The target was a DUF6415 family natural product biosynthesis protein from an unclassified Streptomyces.

Target sequence: MLSRIRRWEPFDGDALLEDVGAVLDDCIPAEHVDELAQRLRGHLMRLVDIAVATGAERGDTATAGLVERARAVRCEAVPGDRWKAVGYLRRMGWTVQELHERLVAADCLREAA

Starting binder sequence: RSRRESIRRYKATFRAFRRNWPEVKAELLREHPEFFDDLEGLSDPEQIELLFAANVPVIREILRRRA

Co-folded model of the target and the binder:
């Protein structure tokens, strides 16, 4: 019900690309770890919402698996150790990228630009 | 380096790591046995994922030496 009140906004693929690219790089600035974690969790939540609303997970087992993975990785605590936190960020970024790619391929996203 | 290129490079390195897992694991155990402290009992796919995400520069160097 409430989802019908919110307008379908075009998905900001450029914001997603910036954040995923930042964590799937050789070097992640230490001062940005918490901020990137927050933004990546937002991307995961939005992509999961879209996958459910469009029914993409029902039509594709690989997408359903990525949705389950997205929910699980969001529930993990951010590791206190910076080294392990970098690993966590990259696992989130990989999941964001994979789910995004499958939704684009399935024509389940309206891109903003 | 563009964000798209960073993503492509990351994925390519991951695929190379997975393809060469037995050899790269042996080198990691030799040079960095402490990386495995928290991975006991996990399956190979689980170890591959966790080791890679935390240790990209080390793994990339091992792969470069082997090329």
């Amino acid at each position: 019900m409430l989802s019908r009140i919110r307008r379908w906004e075009p998905f900001d693929g450029d914001a997603l690309l910036e954040d995923v690219g930042a964590v799937l790089d050789d070097c992640i600035p230490a001062e940005h770890v918490d901020e990137l974690a927050q933004r990546l969790r937002g991307h995961l939540m939005r992509l999961v919402d879209i996958a459910v609303a469009t029914g993409a997970e029902r039509g594709d087992t690989a997408t359903a698996g990525l949705v389950e993975r997205a929910r699980a990785v969001r529930c993990e605590a951010v590791p206190g150790d910076r080294w392990k936190a970098v690993g966590y960020l990259r696992r989130m970024g990989w999941t964001v990228q994979e789910l995004h790619e499958r939704l684009v391929a399935a024509d389940c996203l309206r891109e903003a630009a | 380096r563009s964000r798209r290129e960073s993503i492509r490079r990351y994925k390519a390195t991951f695929r190379a790591f997975r393809r060469n897992w037995p050899e790269v694991k042996a080198e990691l155990l030799r040079e960095h046995p402490e990386f495995f402290d928290d991975l006991e009992g996990l399956s190979d796919p689980e170890q591959i994922e966790l080791l890679f995400a935390a240790n990209v520069p080390v793994i990339r160097e091992i792969l470069r030496r082997r090329a």

All structures and effects reported here were computed, with outcomes judged by comparing predicted interfaces rather than by measurement.

## Round 1

The binder received F14H + A54E. Its Phe14, in helix 1, had packed against target Trp94, while its Ala54, in helix 3, had touched target Trp83 and formed a backbone hydrogen bond with it. The variant was a better predicted binder and became the working design.

His14 and Glu54 preserved these contacts, and Glu54 also reached target Lys84, forming a salt bridge as binder Asp38 lost its own to that lysine. The new charge pairing may have helped, although neither substitution was tested alone.

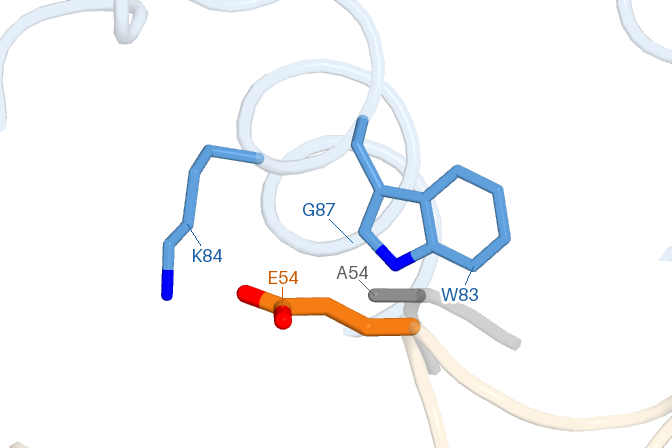
Binder substitution A54E near target Trp83, Lys84 and Gly87, with the old side chain gray, the new one orange and target residues blue. In every panel, a dashed line is a polar contact in that particular model; a bond that most other predictions lack is treated as absent in the text.

## Round 2

S6K + H14F + E54P replaced the binder's Ser6, hydrogen-bonded to target Asp25, its His14, against target Trp94, and its Glu54, paired with target Lys84. Predicted binding was much weaker.

Lys6 formed a salt bridge with target Asp25, but binder Arg3 and Ile7 lost contact with target Gly21. Phe14 still met target Trp94, and Pro54 lay against target Trp83 and Gly87. Looser seating of helix 1 and removal of the acidic side chain were both plausible costs.

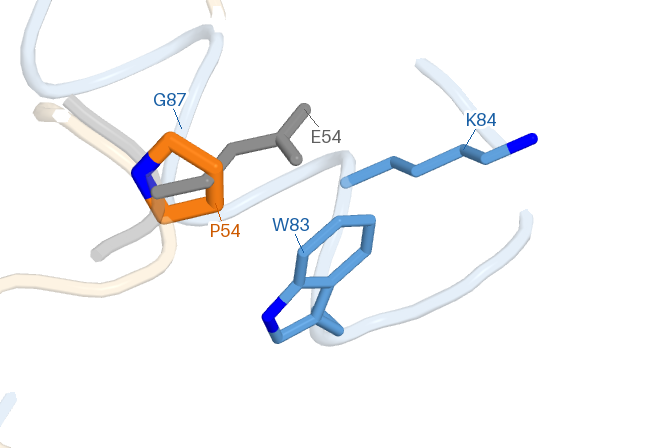
E54P beside target Trp83, Lys84 and Gly87.

## Round 3

R3P + P45D altered binder Arg3, which had covered target Leu17, Glu18, Gly21 and Ala22 and formed a salt bridge with Glu18, and binder Pro45, which had no stable target contact. The pair came out behind in the prediction.

Pro3 retained only the packing against target Leu17 and Glu18, binder Arg1 gained a salt bridge to target Asp26, and Asp45 stayed off the interface. The cost could have arisen at either substituted position.

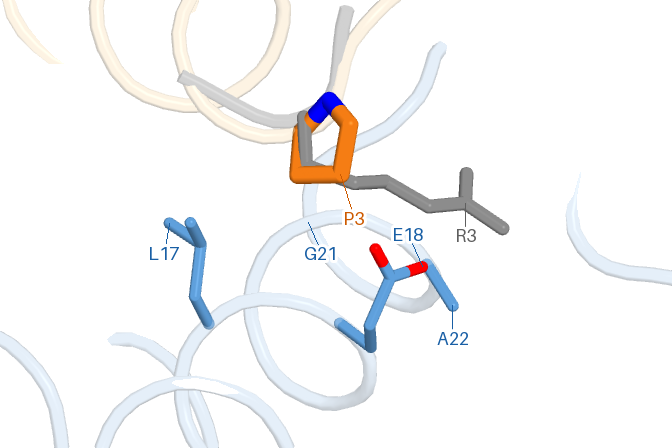
R3P with target Leu17, Glu18, Gly21 and Ala22.

## Round 4

E49Y + P57R changed helix 3, where binder Glu49 had only grazed target Arg91 and Trp94 and binder Pro57 had no lasting contact. The modelled interface deteriorated.

Tyr49 packed against target Arg91 and Trp94 and hydrogen-bonded to the backbone of target Arg90, while Arg57 just reached target Asp26. These added contacts did not explain the decline.

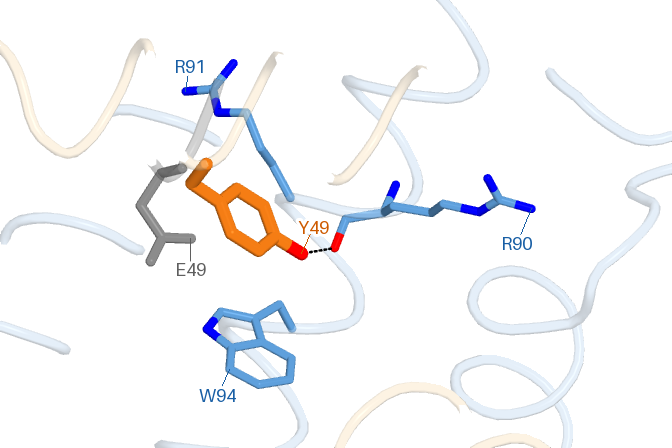
E49Y among target Arg90, Arg91 and Trp94.

## Round 5

E49Y + L50Q combined the same replacement of the marginally engaged binder Glu49 with one at binder Leu50, which had rested on target Arg91. This variant was a poorer predicted binder.

Tyr49 again met target Arg91 and Trp94, but Gln50 hardly reached Arg91, and binder His14 lost contact with Trp94. Leucine may have suited the aliphatic stem of the arginine better than polar glutamine did.

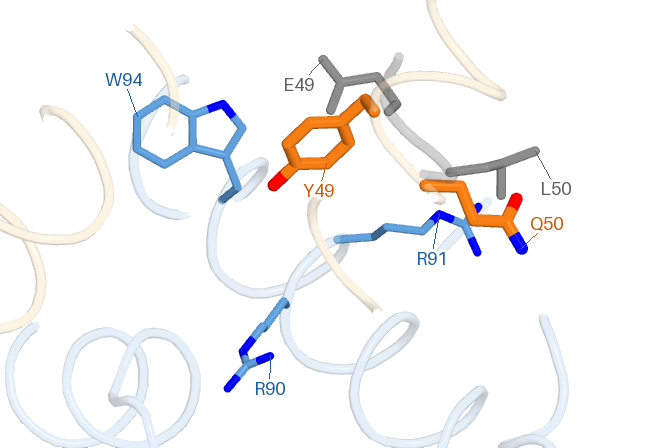
E49Y + L50Q near target Arg90, Arg91 and Trp94.

## Round 6

H14F + E54P was tested with binder Ser6 intact, replacing the histidine against target Trp94 and the glutamate against target Trp83 and Lys84. The substitutions were expected to hurt.

Phe14 kept the contact with target Trp94. Pro54 touched target Trp83 and Gly87 but lacked the salt bridge and backbone hydrogen bond of Glu54, a possible source of the decline. The loss was smaller than in round 2, suggesting that S6K had added a penalty there.

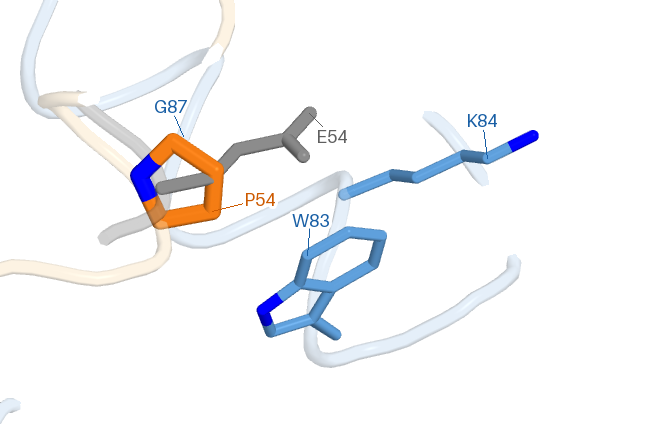
E54P next to target Trp83, Lys84 and Gly87.

## Round 7

R3Y + I7L replaced binder Arg3, paired with target Glu18, and binder Ile7, seated on target Val20, Gly21 and Gln97. The variant fell far behind in the prediction.

Tyr3 hydrogen-bonded to target Asp14 and still touched Leu17 and Glu18, but without the salt bridge. Leu7 reached only target Gln97, and binder Arg4 lost target Leu17. The branching of isoleucine may have fitted the shallow surface at target Val20 and Gly21 better.

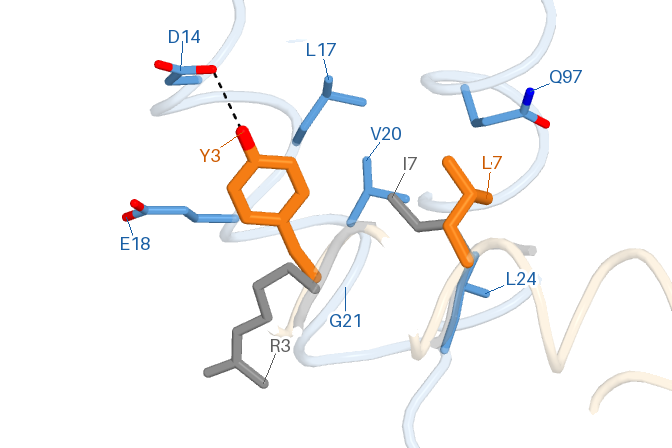
R3Y + I7L with target Asp14, Leu17, Glu18, Val20, Gly21, Leu24 and Gln97.

## Round 8

R3L + Y10N removed the binder arginine beside target Glu18 and the binder tyrosine that had spanned target Leu24, Arg90 and Trp94. Predicted binding was far weaker.

The binder could not be placed reliably, so no new contacts were assigned. Small, polar asparagine probably could not cover the surface that the aromatic ring had occupied, though Leu3 may also have contributed.

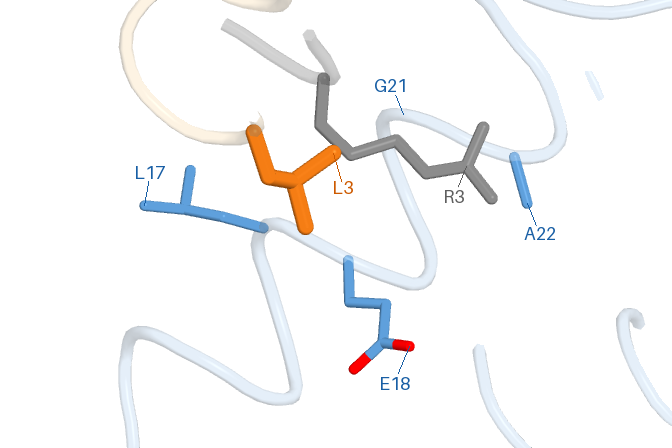
R3L and target Leu17, Glu18, Gly21 and Ala22.

## Round 9

R3Y + E54P replaced binder Arg3 and Glu54, which had formed salt bridges with target Glu18 and Lys84, respectively. The modelled interface deteriorated sharply.

Both bridges disappeared, and Pro54 sat against target Trp83 and Gly87. As in round 7, Tyr3 hydrogen-bonded to target Asp14, while binder Arg4 lost target Leu17 and binder position 7 lost target Gly21. This recurrence suggested that the bulky ring disturbed the seating of helix 1.

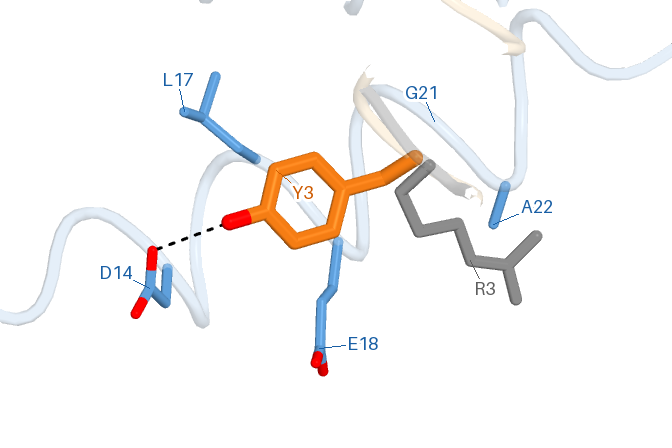
R3Y beside target Asp14, Leu17, Glu18, Gly21 and Ala22.

## Round 10

R3T + E49F + L50Q changed binder Arg3, on the target patch around Glu18, and binder Glu49 and Leu50, both near target Arg91. The result was a much poorer predicted binder.

Thr3 touched only target Leu17, which binder Arg4 no longer reached. Phe49 found no stable partner, while Gln50 remained on target Arg91. Reduced coverage by the start of helix 1 was a likely contributor.

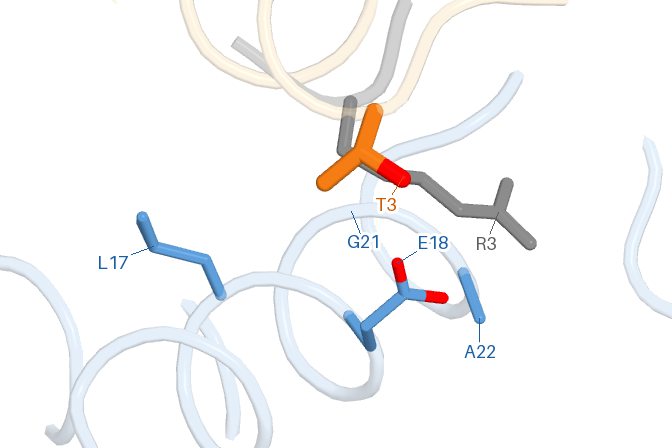
R3T near target Leu17, Glu18, Gly21 and Ala22.

## Round 11

S6L + R9W + R60K replaced the binder serine hydrogen-bonded to target Asp25 and the binder arginines paired with target Asp26. The combination was expected to hurt substantially.

Leu6 touched target Asp25 without a hydrogen bond, and neither Trp9 nor Lys60 held a target contact. This acidic loop probably needed polar partners. Lysine kept the charge at position 60 but may have lacked the reach of arginine.

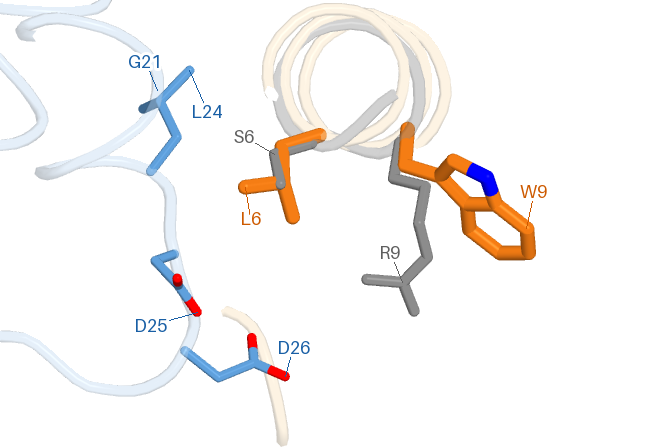
S6L + R9W with target Gly21, Leu24, Asp25 and Asp26.

## Round 12

R4T + K11I altered binder Arg4, which had lain against target Leu17, and binder Lys11, which had packed on target Trp94 and paired with target Glu101. Predicted binding weakened.

Thr4 scarcely reached target Leu17, and Ile11 kept the tryptophan contact but could form no salt bridge. Long basic side chains probably suited these sites by offering an aliphatic stem and, at position 11, a useful charge.

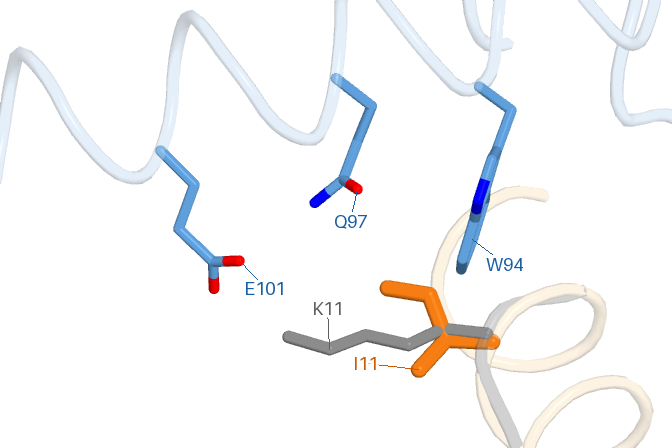
K11I near target Trp94, Gln97 and Glu101.

## Round 13

R1M + S6K + E46K changed binder Arg1, which had brushed target Asp25, binder Ser6, hydrogen-bonded to that aspartate, and binder Glu46, which had no regular contact. The variant came out behind in the prediction.

Lys6 paired with target Asp25, while Met1 and Lys46 stayed unengaged. Binder Leu50 lost target Arg91, and binder Glu54 lost its bridge to target Lys84. The new charge pair apparently did not offset the accompanying losses.

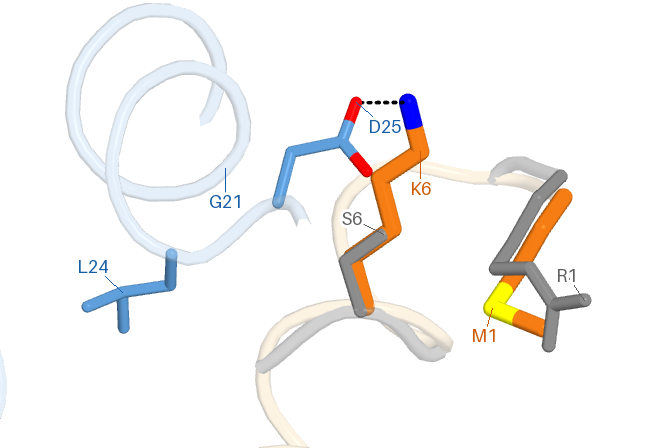
S6K + R1M beside target Gly21, Leu24 and Asp25.

## Round 14

R3P + E49Y + F52L replaced binder Arg3, paired with target Glu18, binder Glu49, lightly touching target Arg91 and Trp94, and binder Phe52, which had no stable target contact. Predicted binding was stronger, and this variant became the working design.

Pro3 packed against target Leu17 and Glu18, and Tyr49 against target Arg69 and Arg91. Binder Arg1 gained salt bridges to target Asp25 and Asp26, although binder Tyr10 and the backbone of binder Ala53 lost contacts with target Arg90. Proline is often tolerated at the start of a helix and may have oriented the binder's terminus toward the acidic loop.

R3P and E49Y had each appeared in poorer variants, so their effects may have depended on their partners. Leu52 stayed off the interface but might have altered internal packing. No substitution could be credited alone.

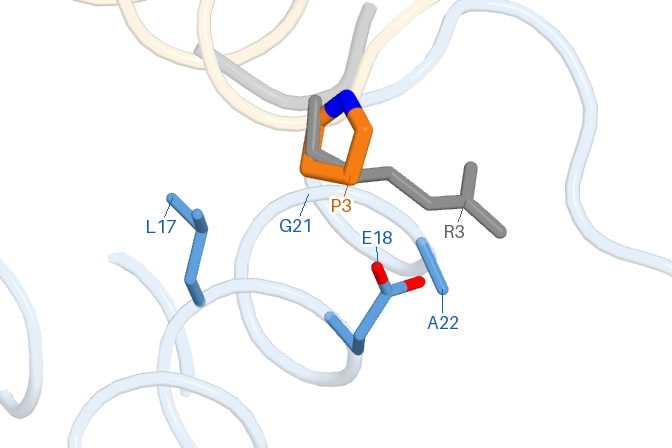
R3P against target Leu17, Glu18, Gly21 and Ala22.

## Round 15

K11R + V56P + P57R changed binder Lys11, on target Trp94 and Glu101, binder Val56, grazing target Arg90, and the unengaged binder Pro57. Predicted binding was essentially unchanged, and the substitutions were not retained.

Arg11 reproduced the contacts of lysine, and Pro56 packed against target Arg90. Arg57 formed a salt bridge with target Asp26 as binder Arg1 lost its own, so the exchange may have cancelled out.

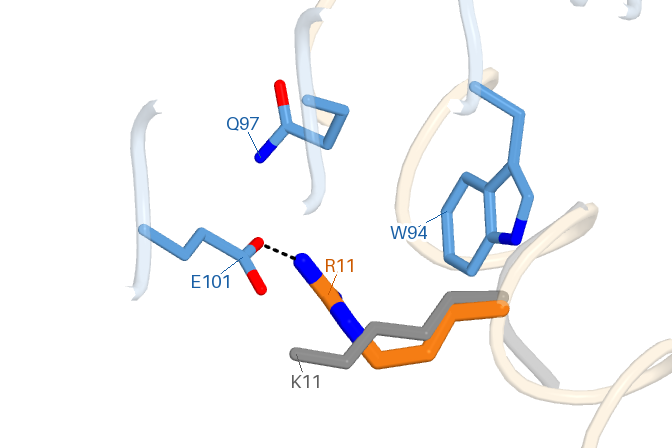
K11R with target Trp94, Gln97 and Glu101.

## Round 16

R1H + I7Y + Y49Q replaced binder Arg1, paired with target Asp25 and Asp26, binder Ile7, on target Val20, Gly21 and Gln97, and binder Tyr49, on target Arg69 and Arg91. The modelled interface deteriorated.

His1 held no contact, and Gln49 only skimmed target Arg69, Trp94 and Thr95. Tyr7 left target Val20 and Gly21 for Trp94 and Glu101, hydrogen-bonding to the latter. That bond probably could not replace the lost packing and salt bridges.

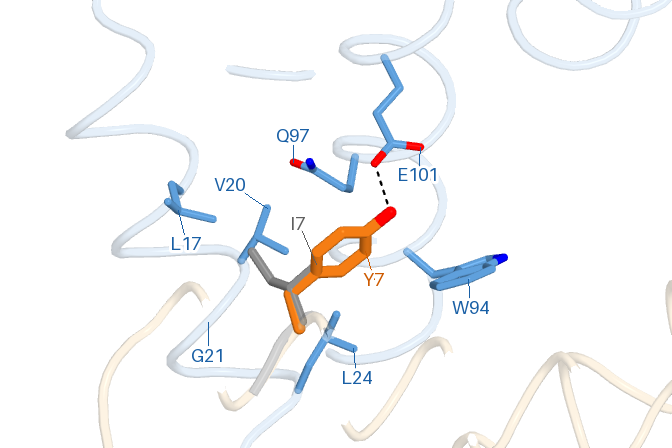
I7Y among target Leu17, Val20, Gly21, Leu24, Trp94, Gln97 and Glu101.

## Round 17

S6K + Y10W + Y49M altered binder Ser6, on target Gly21 and Asp25, binder Tyr10, on target Leu24 and Trp94, and binder Tyr49, on target Arg69 and Arg91. This was a poorer predicted binder.

Trp10 added target Arg90, and Met49 exchanged target Arg69 for Trp94. Lys6 paired with target Asp25, but binder Arg1 lost its salt bridges and binder Ile7 lost target Gly21. The lysine may have competed with Arg1 for the acidic loop.

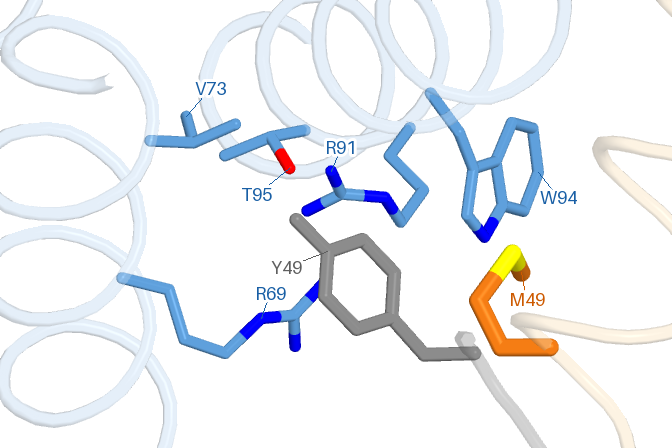
Y49M near target Arg69, Val73, Arg91, Trp94 and Thr95.

## Round 18

P3L + Y10L + Y49F replaced binder Pro3, on target Leu17 and Glu18, binder Tyr10, on target Leu24 and Trp94, and binder Tyr49, on target Arg69 and Arg91. The variant came out far behind in the prediction.

No dependable binding arrangement emerged. As in round 8, position 10 had lost its aromatic ring, but both variants also carried Leu3, leaving the cause unresolved.

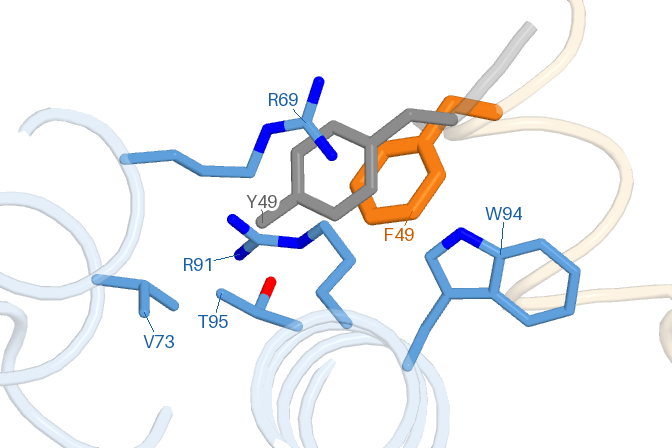
Y49F with target Arg69, Val73, Arg91, Trp94 and Thr95.

## Round 19

K11R + K25A + D44E changed binder Lys11, against target Trp94 and Glu101, and binder Lys25 and Asp44, neither in steady contact with the target. The variant finished about level in the prediction and was not adopted.

Arg11 again kept the packing and salt bridge, while Ala25 and Glu44 remained off the interface. Lysine and arginine appeared interchangeable at position 11.

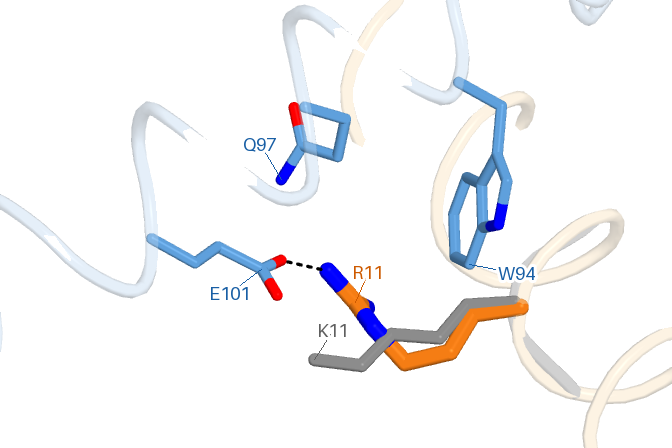
K11R beside target Trp94, Gln97 and Glu101.

## Final design and target preferences

The best design, from round 14, carried R3P + F14H + E49Y + F52L + A54E. It was a far better predicted binder than the starting sequence, with a confidently modelled interface.

Final binder sequence: RSPRESIRRYKATHRAFRRNWPEVKAELLREHPEFFDDLEGLSDPEQIYLLLAENVPVIREILRRRA

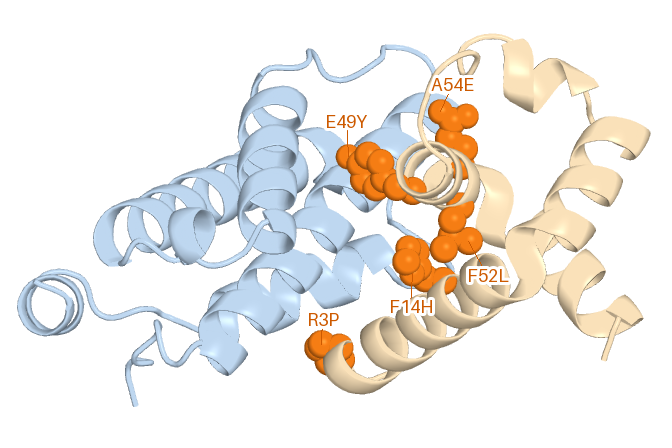
The final complex, with the target pale blue, the binder pale orange and side chains that differ from the start as orange spheres.

The predictions favored a binder whose helix 1 placed a branched isoleucine at position 7 on target Val20 and Gly21, an aromatic tyrosine at 10 on target Leu24 and Trp94, and histidine at 14 on Trp94. Proline or arginine at 3, together with arginine at 4, covered target Leu17. The target's acidic Asp25 and Asp26 were best met by arginines at 1, 9 and 60 and a small hydrogen-bonding serine at 6, and its Glu101 by lysine or arginine at 11. In binder helix 3, the favored arrangement set tyrosine at 49 and leucine at 50 against target Arg91, a small alanine at 53 over target Gly87, and glutamate at 54 beside target Lys84.

The predictions disfavored variants with tyrosine, leucine or threonine at binder position 3, lysine or leucine at 6, leucine or tyrosine at 7, a nonaromatic residue at 10, glutamine at 50 or proline at 54. Because substitutions were always combined, these preferences remained inferences.